# Side-chain replacements in a minibinder against a bacterial DUF985 protein

The starting design was a 72-residue minibinder that laid two helices against a bacterial DUF985 domain-containing protein.

Target: MFYIYANSIREDPKVTFESLIARYGLLPHPEGGWYREIHRSSRSLGLLPGYPGERVAMTAIYFLLAKEDFSAFHRVRSEETWIHLAGAPLELVLLEDSPRLLRLTQAGDDGEPFMVVPPGVLQAARSLGDFTMATCLVAPGFDFADFTIPSRSELLAAYPRFTEVVRRFTR

Starting design: DIIDELFDRIERRLELYPKYSGKKKISDELIEFHYKYFMSFMKKNDPKGEYSEEELKEEFKEFIKEFKKKHQ

Predicted starting complex, target first:
Amino acid sequence: MFYIYANSIREDPKVTFESLIARYGLLPHPEGGWYREIHRSSRSLGLLPGYPGERVAMTAIYFLLAKEDFSAFHRVRSEETWIHLAGAPLELVLLEDSPRLLRLTQAGDDGEPFMVVPPGVLQAARSLGDFTMATCLVAPGFDFADFTIPSRSELLAAYPRFTEVVRRFTR
Amino acid sequence: DIIDELFDRIERRLELYPKYSGKKKISDELIEFHYKYFMSFMKKNDPKGEYSEEELKEEFKEFIKEFKKKHQ
């Protein structure tokens, strides 16, 4: 009896980039990938040192990145945590003095399933396969006033020894 | 012109929505997110105040109107 239903389940469509967009109601992000805010704390932390306004305790999004796209170099004033949810490993590139290439992977693989990007550190990302889905948490919560995307020319000037990675992760 | 370049970038992202979401029209949520992005970007990249906040709001509204006309 369950074998008949198992055969039907066996024929279910494979998880695809398009199916994840539809299932989780993802929206195209202006700077690359697809997102949806899944949580915004109701608790305000008030005005914190170094912030231009009040922030909530935490925000979280789903983030989906296809093979053909990338998340361009950007920085956020708050810490940002990446947690692998589905799909291929994701290459997370942190740009401090030099680029650091990190692998966000499912648990048990050769990368890490959980990574924290420090406040203000330039970060970029690409999927190492057909797609990667992650959750990204920002604490104190995300606000566009905290979000900066340096231009390609600005980054080339700041990182003249690393032009290949800069060009790859800018638009 | 920086505003034209930004609108080209936004248009290319908004065009992906009907292609991959199974929806034919962009949602109010998507419009609002890109609006906040646009306003934040222009605040940082128009320090001389060449555009008032009201003018930027009207520019974005007109862009969305034209986007819907062209793509929907």

All structures and changes in binding were predicted computationally, and none was measured in the laboratory.

On the binder's first helix, Arg9 and Arg13 formed salt bridges with target Glu31 and Asp69, respectively, while Leu16, Tyr17 and Tyr20 covered a largely nonpolar patch including target Ile21, Leu27 and Trp34. On the second, Phe33 and Tyr37 lay against target Pro30 and Phe144, and Ser40 and Lys44 hydrogen-bonded to the target backbone. Each mutant was compared with its parent sequence, the best design up to that point.

1. The replacements L16V, E29L and Y37W brought a large predicted loss of binding. Binder Leu16 and Glu29 had rested on target Trp34 and Leu27, and binder Tyr37 had hydrogen-bonded to target Glu31. The mutant could not be placed reliably. Tryptophan's greater bulk and lack of a hydroxyl may have contributed.

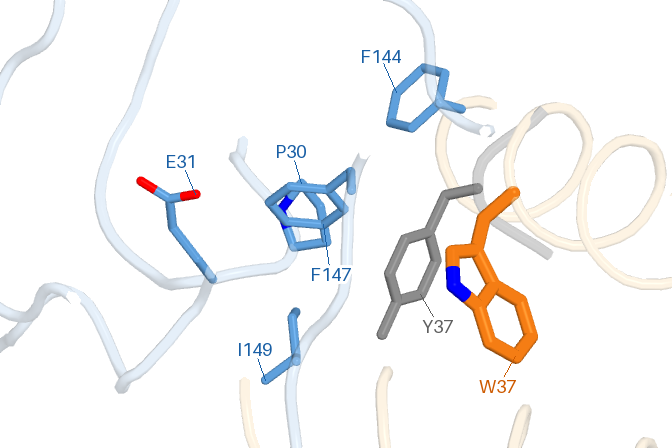
Y37W near target Pro30, Glu31 and Phe144, with the old side chain gray, the new one orange and target residues blue. Here and below, any dashes link polar atoms that lie close in one sampled model; the text follows the consensus of the predictions, so the two can differ.

2. Put simply, R9K with K36W made the modelled binder hold far less tightly. Binder Lys9 only grazed target Glu31, losing the salt bridge, while Trp36 lay on target Phe144 as lysine had. Shorter reach at position 9 was a possible cause, inseparable from the added bulk at 36.

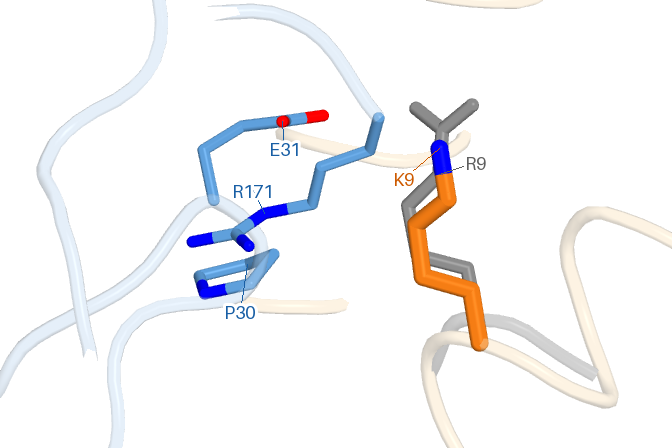
R9K beside target Pro30, Glu31 and Arg171.

3. When Y17M and K44I were evaluated, the result was a far looser predicted binder than the parent sequence. Binder Met17 exchanged contact with target Leu27 for Trp34. Binder Ile44 touched target Thr148, but its nonpolar side chain could not keep lysine's hydrogen bond to the target Phe147 backbone. Binder Arg13 also came near the like-charged target Arg171.

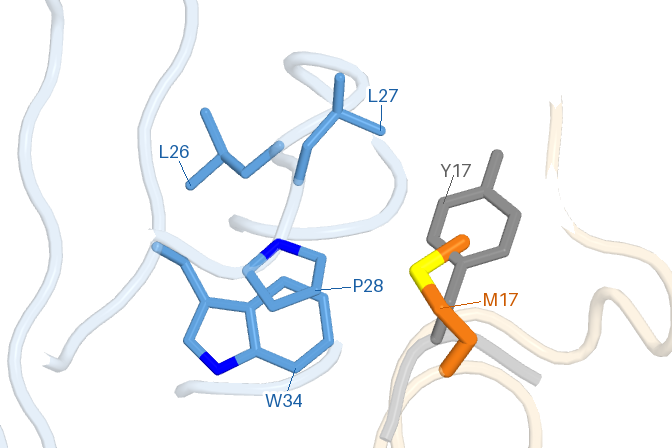
Y17M among target Leu27, Pro28 and Trp34.

4. Y17W with S21G was expected to weaken binding. Binder Trp17 kept tyrosine's contacts and added target Trp34, whereas Gly21 lost serine's faint touch on target Ile21. The contacts did not clearly explain the decline, although glycine tends to destabilize helices.

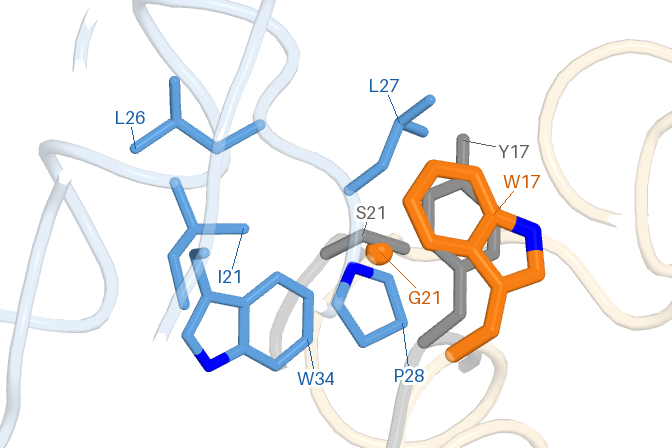
Y17W and S21G with target Ile21, Leu27, Pro28 and Trp34.

5. For K44Q with N45H, the verdict was a predicted gain. Binder Gln44 kept the backbone hydrogen bond to target Phe147 and added one to Ile149. Binder His45, unlike the asparagine, also bonded to target Ile149 and lay against Pro150 and Ser151. Neutral polar groups plausibly suited this loop's exposed backbone. Both replacements were carried forward.

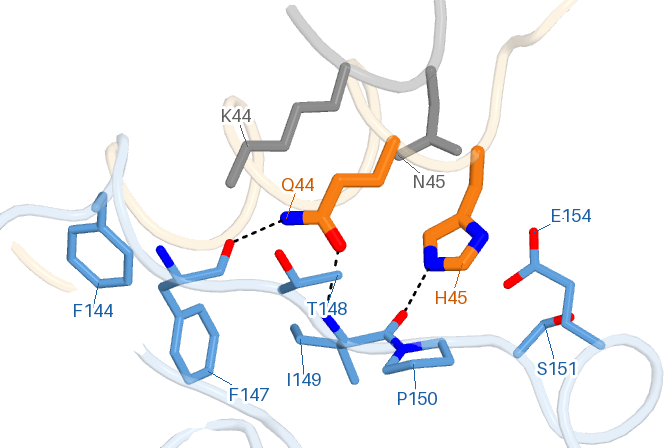
K44Q and N45H along target Phe147 to Ser151.

6. E29L and F33H made the binder adhere less tightly in the prediction. Binder Leu29 met target Leu27 as glutamate had. Binder His33 hydrogen-bonded to target Tyr35 but gave up phenylalanine's packing against His29, Pro30 and Phe144, suggesting that a polar bond was poor compensation for broad nonpolar contact.

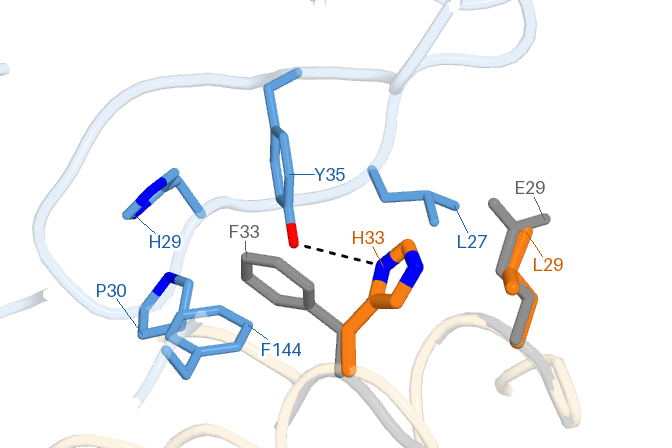
F33H and E29L with target Leu27, Pro30, Tyr35 and Phe144.

7. The mutant bearing E29D and Q44N was computed to bind about as tightly as the parent sequence, which was retained. Binder Asp29 left target Leu27, and Asn44 lost glutamine's backbone bonds, merely touching target Ile149. Elsewhere, packing shifted and binder Arg13 lost its salt bridge. The contacts did not explain why these losses were tolerated.

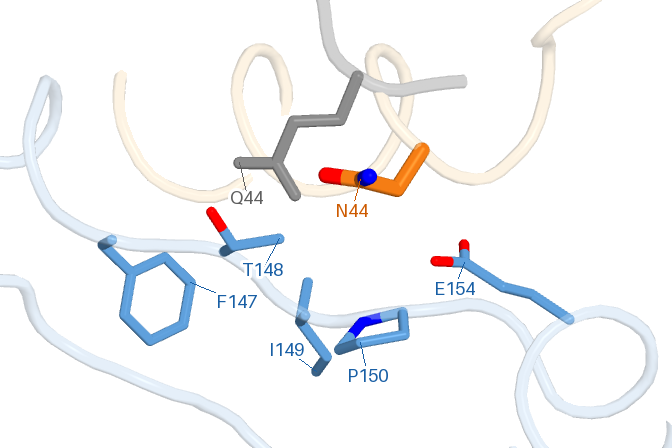
Q44N beside target Phe147, Thr148 and Ile149.

8. Together, S21Q and S40G were expected to impair binding. Binder Gln21 gained hydrogen bonds to the backbone of target Ile21 and Leu26, but Gly40 lost serine's contact with target Phe144. That loss, or a more flexible helix, may have outweighed the new bonds.

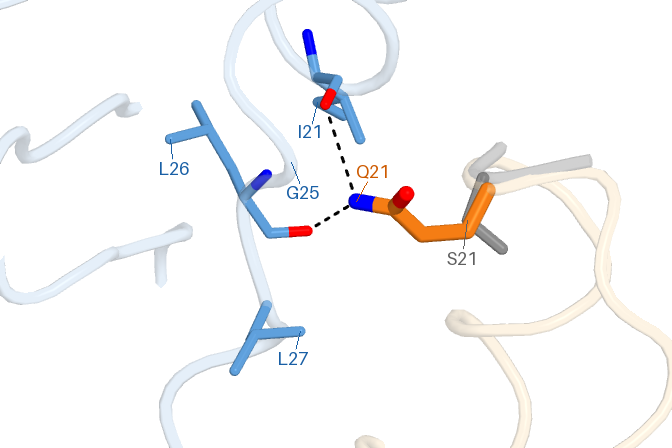
S21Q near target Ile21, Gly25 and Leu26.

9. Assessment of F33K with Q44Y returned a large predicted loss. Binder Lys33 only brushed target Tyr35 and Phe144, where phenylalanine had packed broadly. Binder Tyr44 traded the backbone bonds for one to target Glu154. A flexible, charged chain at 33 probably matched the surrounding rings poorly.

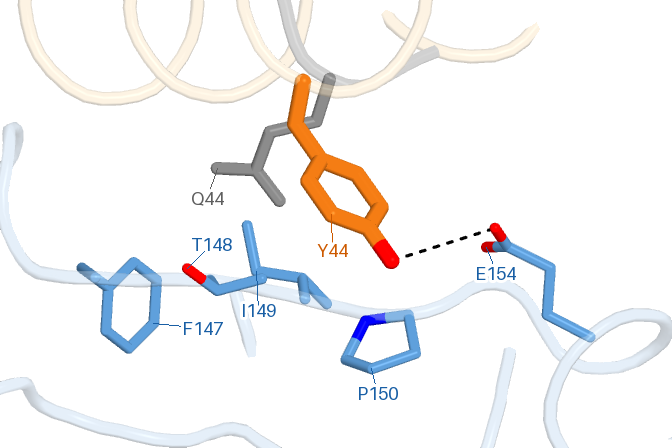
Q44Y with target Thr148, Pro150 and Glu154.

10. In short, S27P with F33Y made the modelled binder grip more tightly. Binder Tyr33 preserved phenylalanine's packing and added a hydrogen bond to target His29. Binder Pro27 scarcely reached target Leu27 but might have stiffened the loop between the helices. Either could have helped, and both entered the parent sequence.

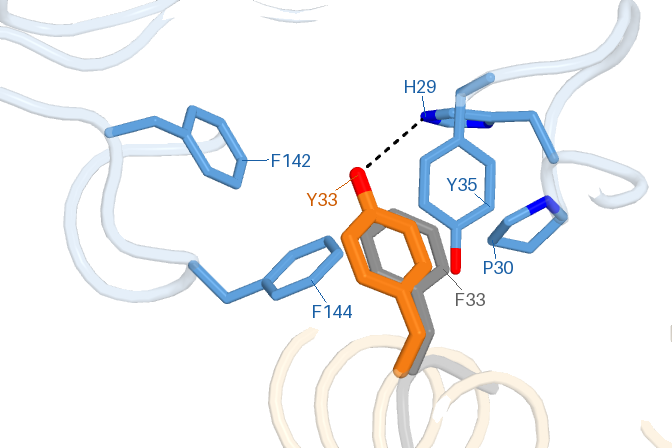
F33Y among target His29, Pro30, Tyr35 and Phe144.

11. Evaluating R9Y, R13N and Y37L gave a far looser predicted binder, with no dependable placement. In the parent sequence, Arg9 had touched target Arg171, Arg13 had engaged target Asp69 and the backbone of His29 and Gly33, and Tyr37 had bonded to target Glu31. Asparagine presumably lacked arginine's reach as well as its charge, and leucine offered no hydroxyl.

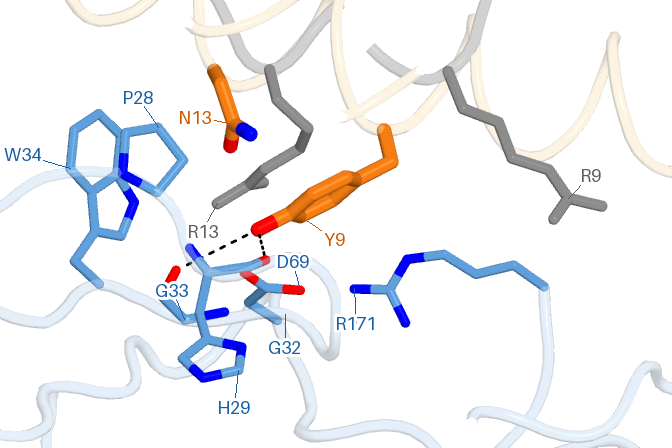
R13N and R9Y near target His29, Gly33, Asp69 and Arg171.

12. R9G, H34R and Y37K were expected to weaken binding severely. Besides Arg9, the binder lost His34, which had bonded to the target Pro28 backbone, and Tyr37, which had spanned target Pro30, Glu31, Phe144 and Phe147. No trustworthy complex emerged, but removing both rings from target Pro30 was a plausible cause.

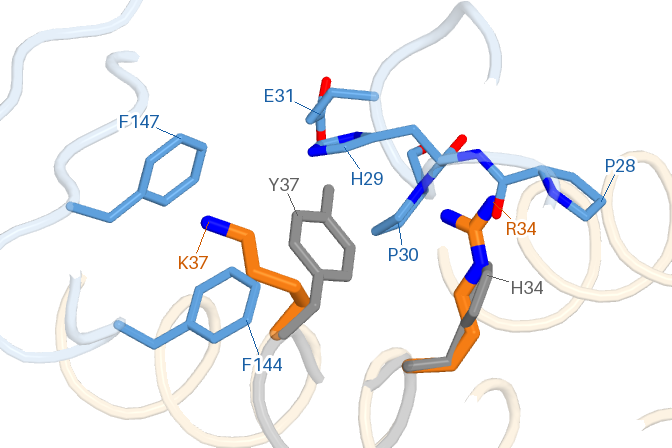
Y37K and H34R laid onto the parent sequence's pose, near target Pro28, Pro30, Glu31 and Phe144.

13. The verdict on S40Q with F41Y was a large computed loss. Binder Ser40 had bonded to the target Phe144 backbone, and Phe41 had rested on target Ile149. The mutant's position was uncertain, so crowding of this close approach by larger side chains remained a conjecture.

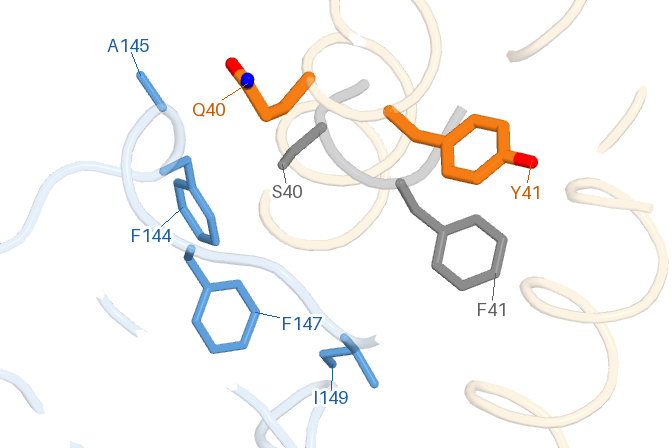
S40Q and F41Y beside target Phe144, Phe147 and Ile149.

14. Y33I, H34F and Q44W loosened the binder's predicted hold. All three new side chains still touched the target, but the hydrogen bonds to target His29 and to the backbone of Pro28, Phe147 and Ile149 disappeared. Binder Arg13 also approached target Arg171. Packing alone apparently could not replace these polar contacts collectively.

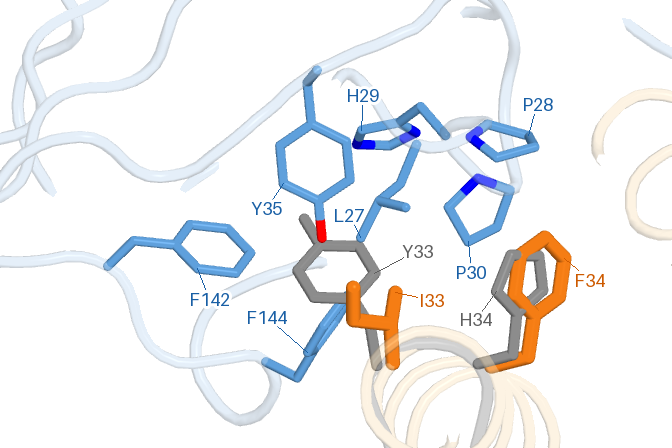
Y33I and H34F with target Pro28, His29, Pro30 and Tyr35.

15. With I10F, H34Y and E50K, the mutant was a tighter predicted binder than the parent sequence. Binder Phe10 reached target Pro30, which isoleucine had not, while Tyr34 kept histidine's contact with that proline and its bond to the target Pro28 backbone. Binder position 50 stayed clear of the target. Fuller enclosure of the proline may have helped, and all three replacements were kept.

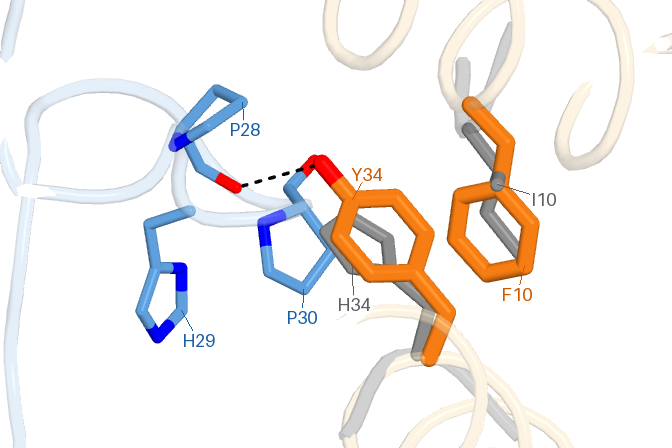
H34Y and I10F around target Pro28, His29 and Pro30.

The best design overall carried I10F, S27P, F33Y, H34Y, K44Q, N45H and E50K. It had a confidently modelled interface and was predicted to bind far better than the starting design.

Final design: DIIDELFDRFERRLELYPKYSGKKKIPDELIEYYYKYFMSFMKQHDPKGKYSEEELKEEFKEFIKEFKKKHQ

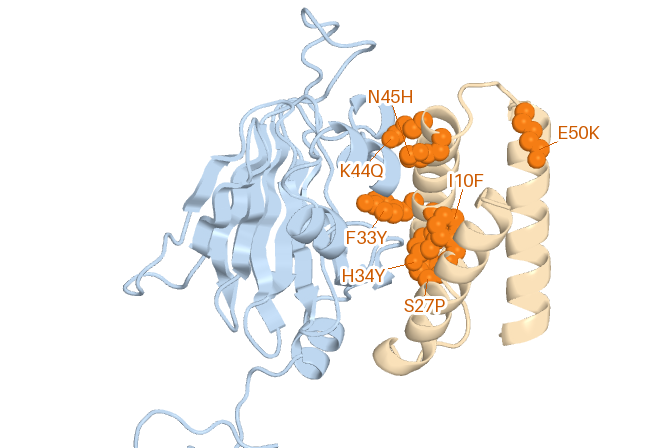
The final complex, with the target pale blue, the binder pale orange and side chains differing from the start as orange spheres.

Because replacements were always combined, preferences at single positions remained inferences. The predictions favored aromatic rings around target Pro30: phenylalanine at binder position 10 and tyrosines at 33, 34 and 37, which also bonded to target His29, Pro28 and Glu31, respectively. They favored keeping binder Arg9 and Arg13 near the target's acidic groups, Leu16 and Tyr17 beside the unvaried Tyr20 on the nonpolar patch, and a small serine at 40 against target Phe144. Along the target loop from Phe147 to Ser151, neutral polar residues fared best, with an amide at binder position 44 and histidine at 45. The predictions disfavored mutants that replaced Tyr37, introduced glycine into the helices, put histidine, lysine or isoleucine at 33, or placed a nonpolar or bulky aromatic side chain at 44.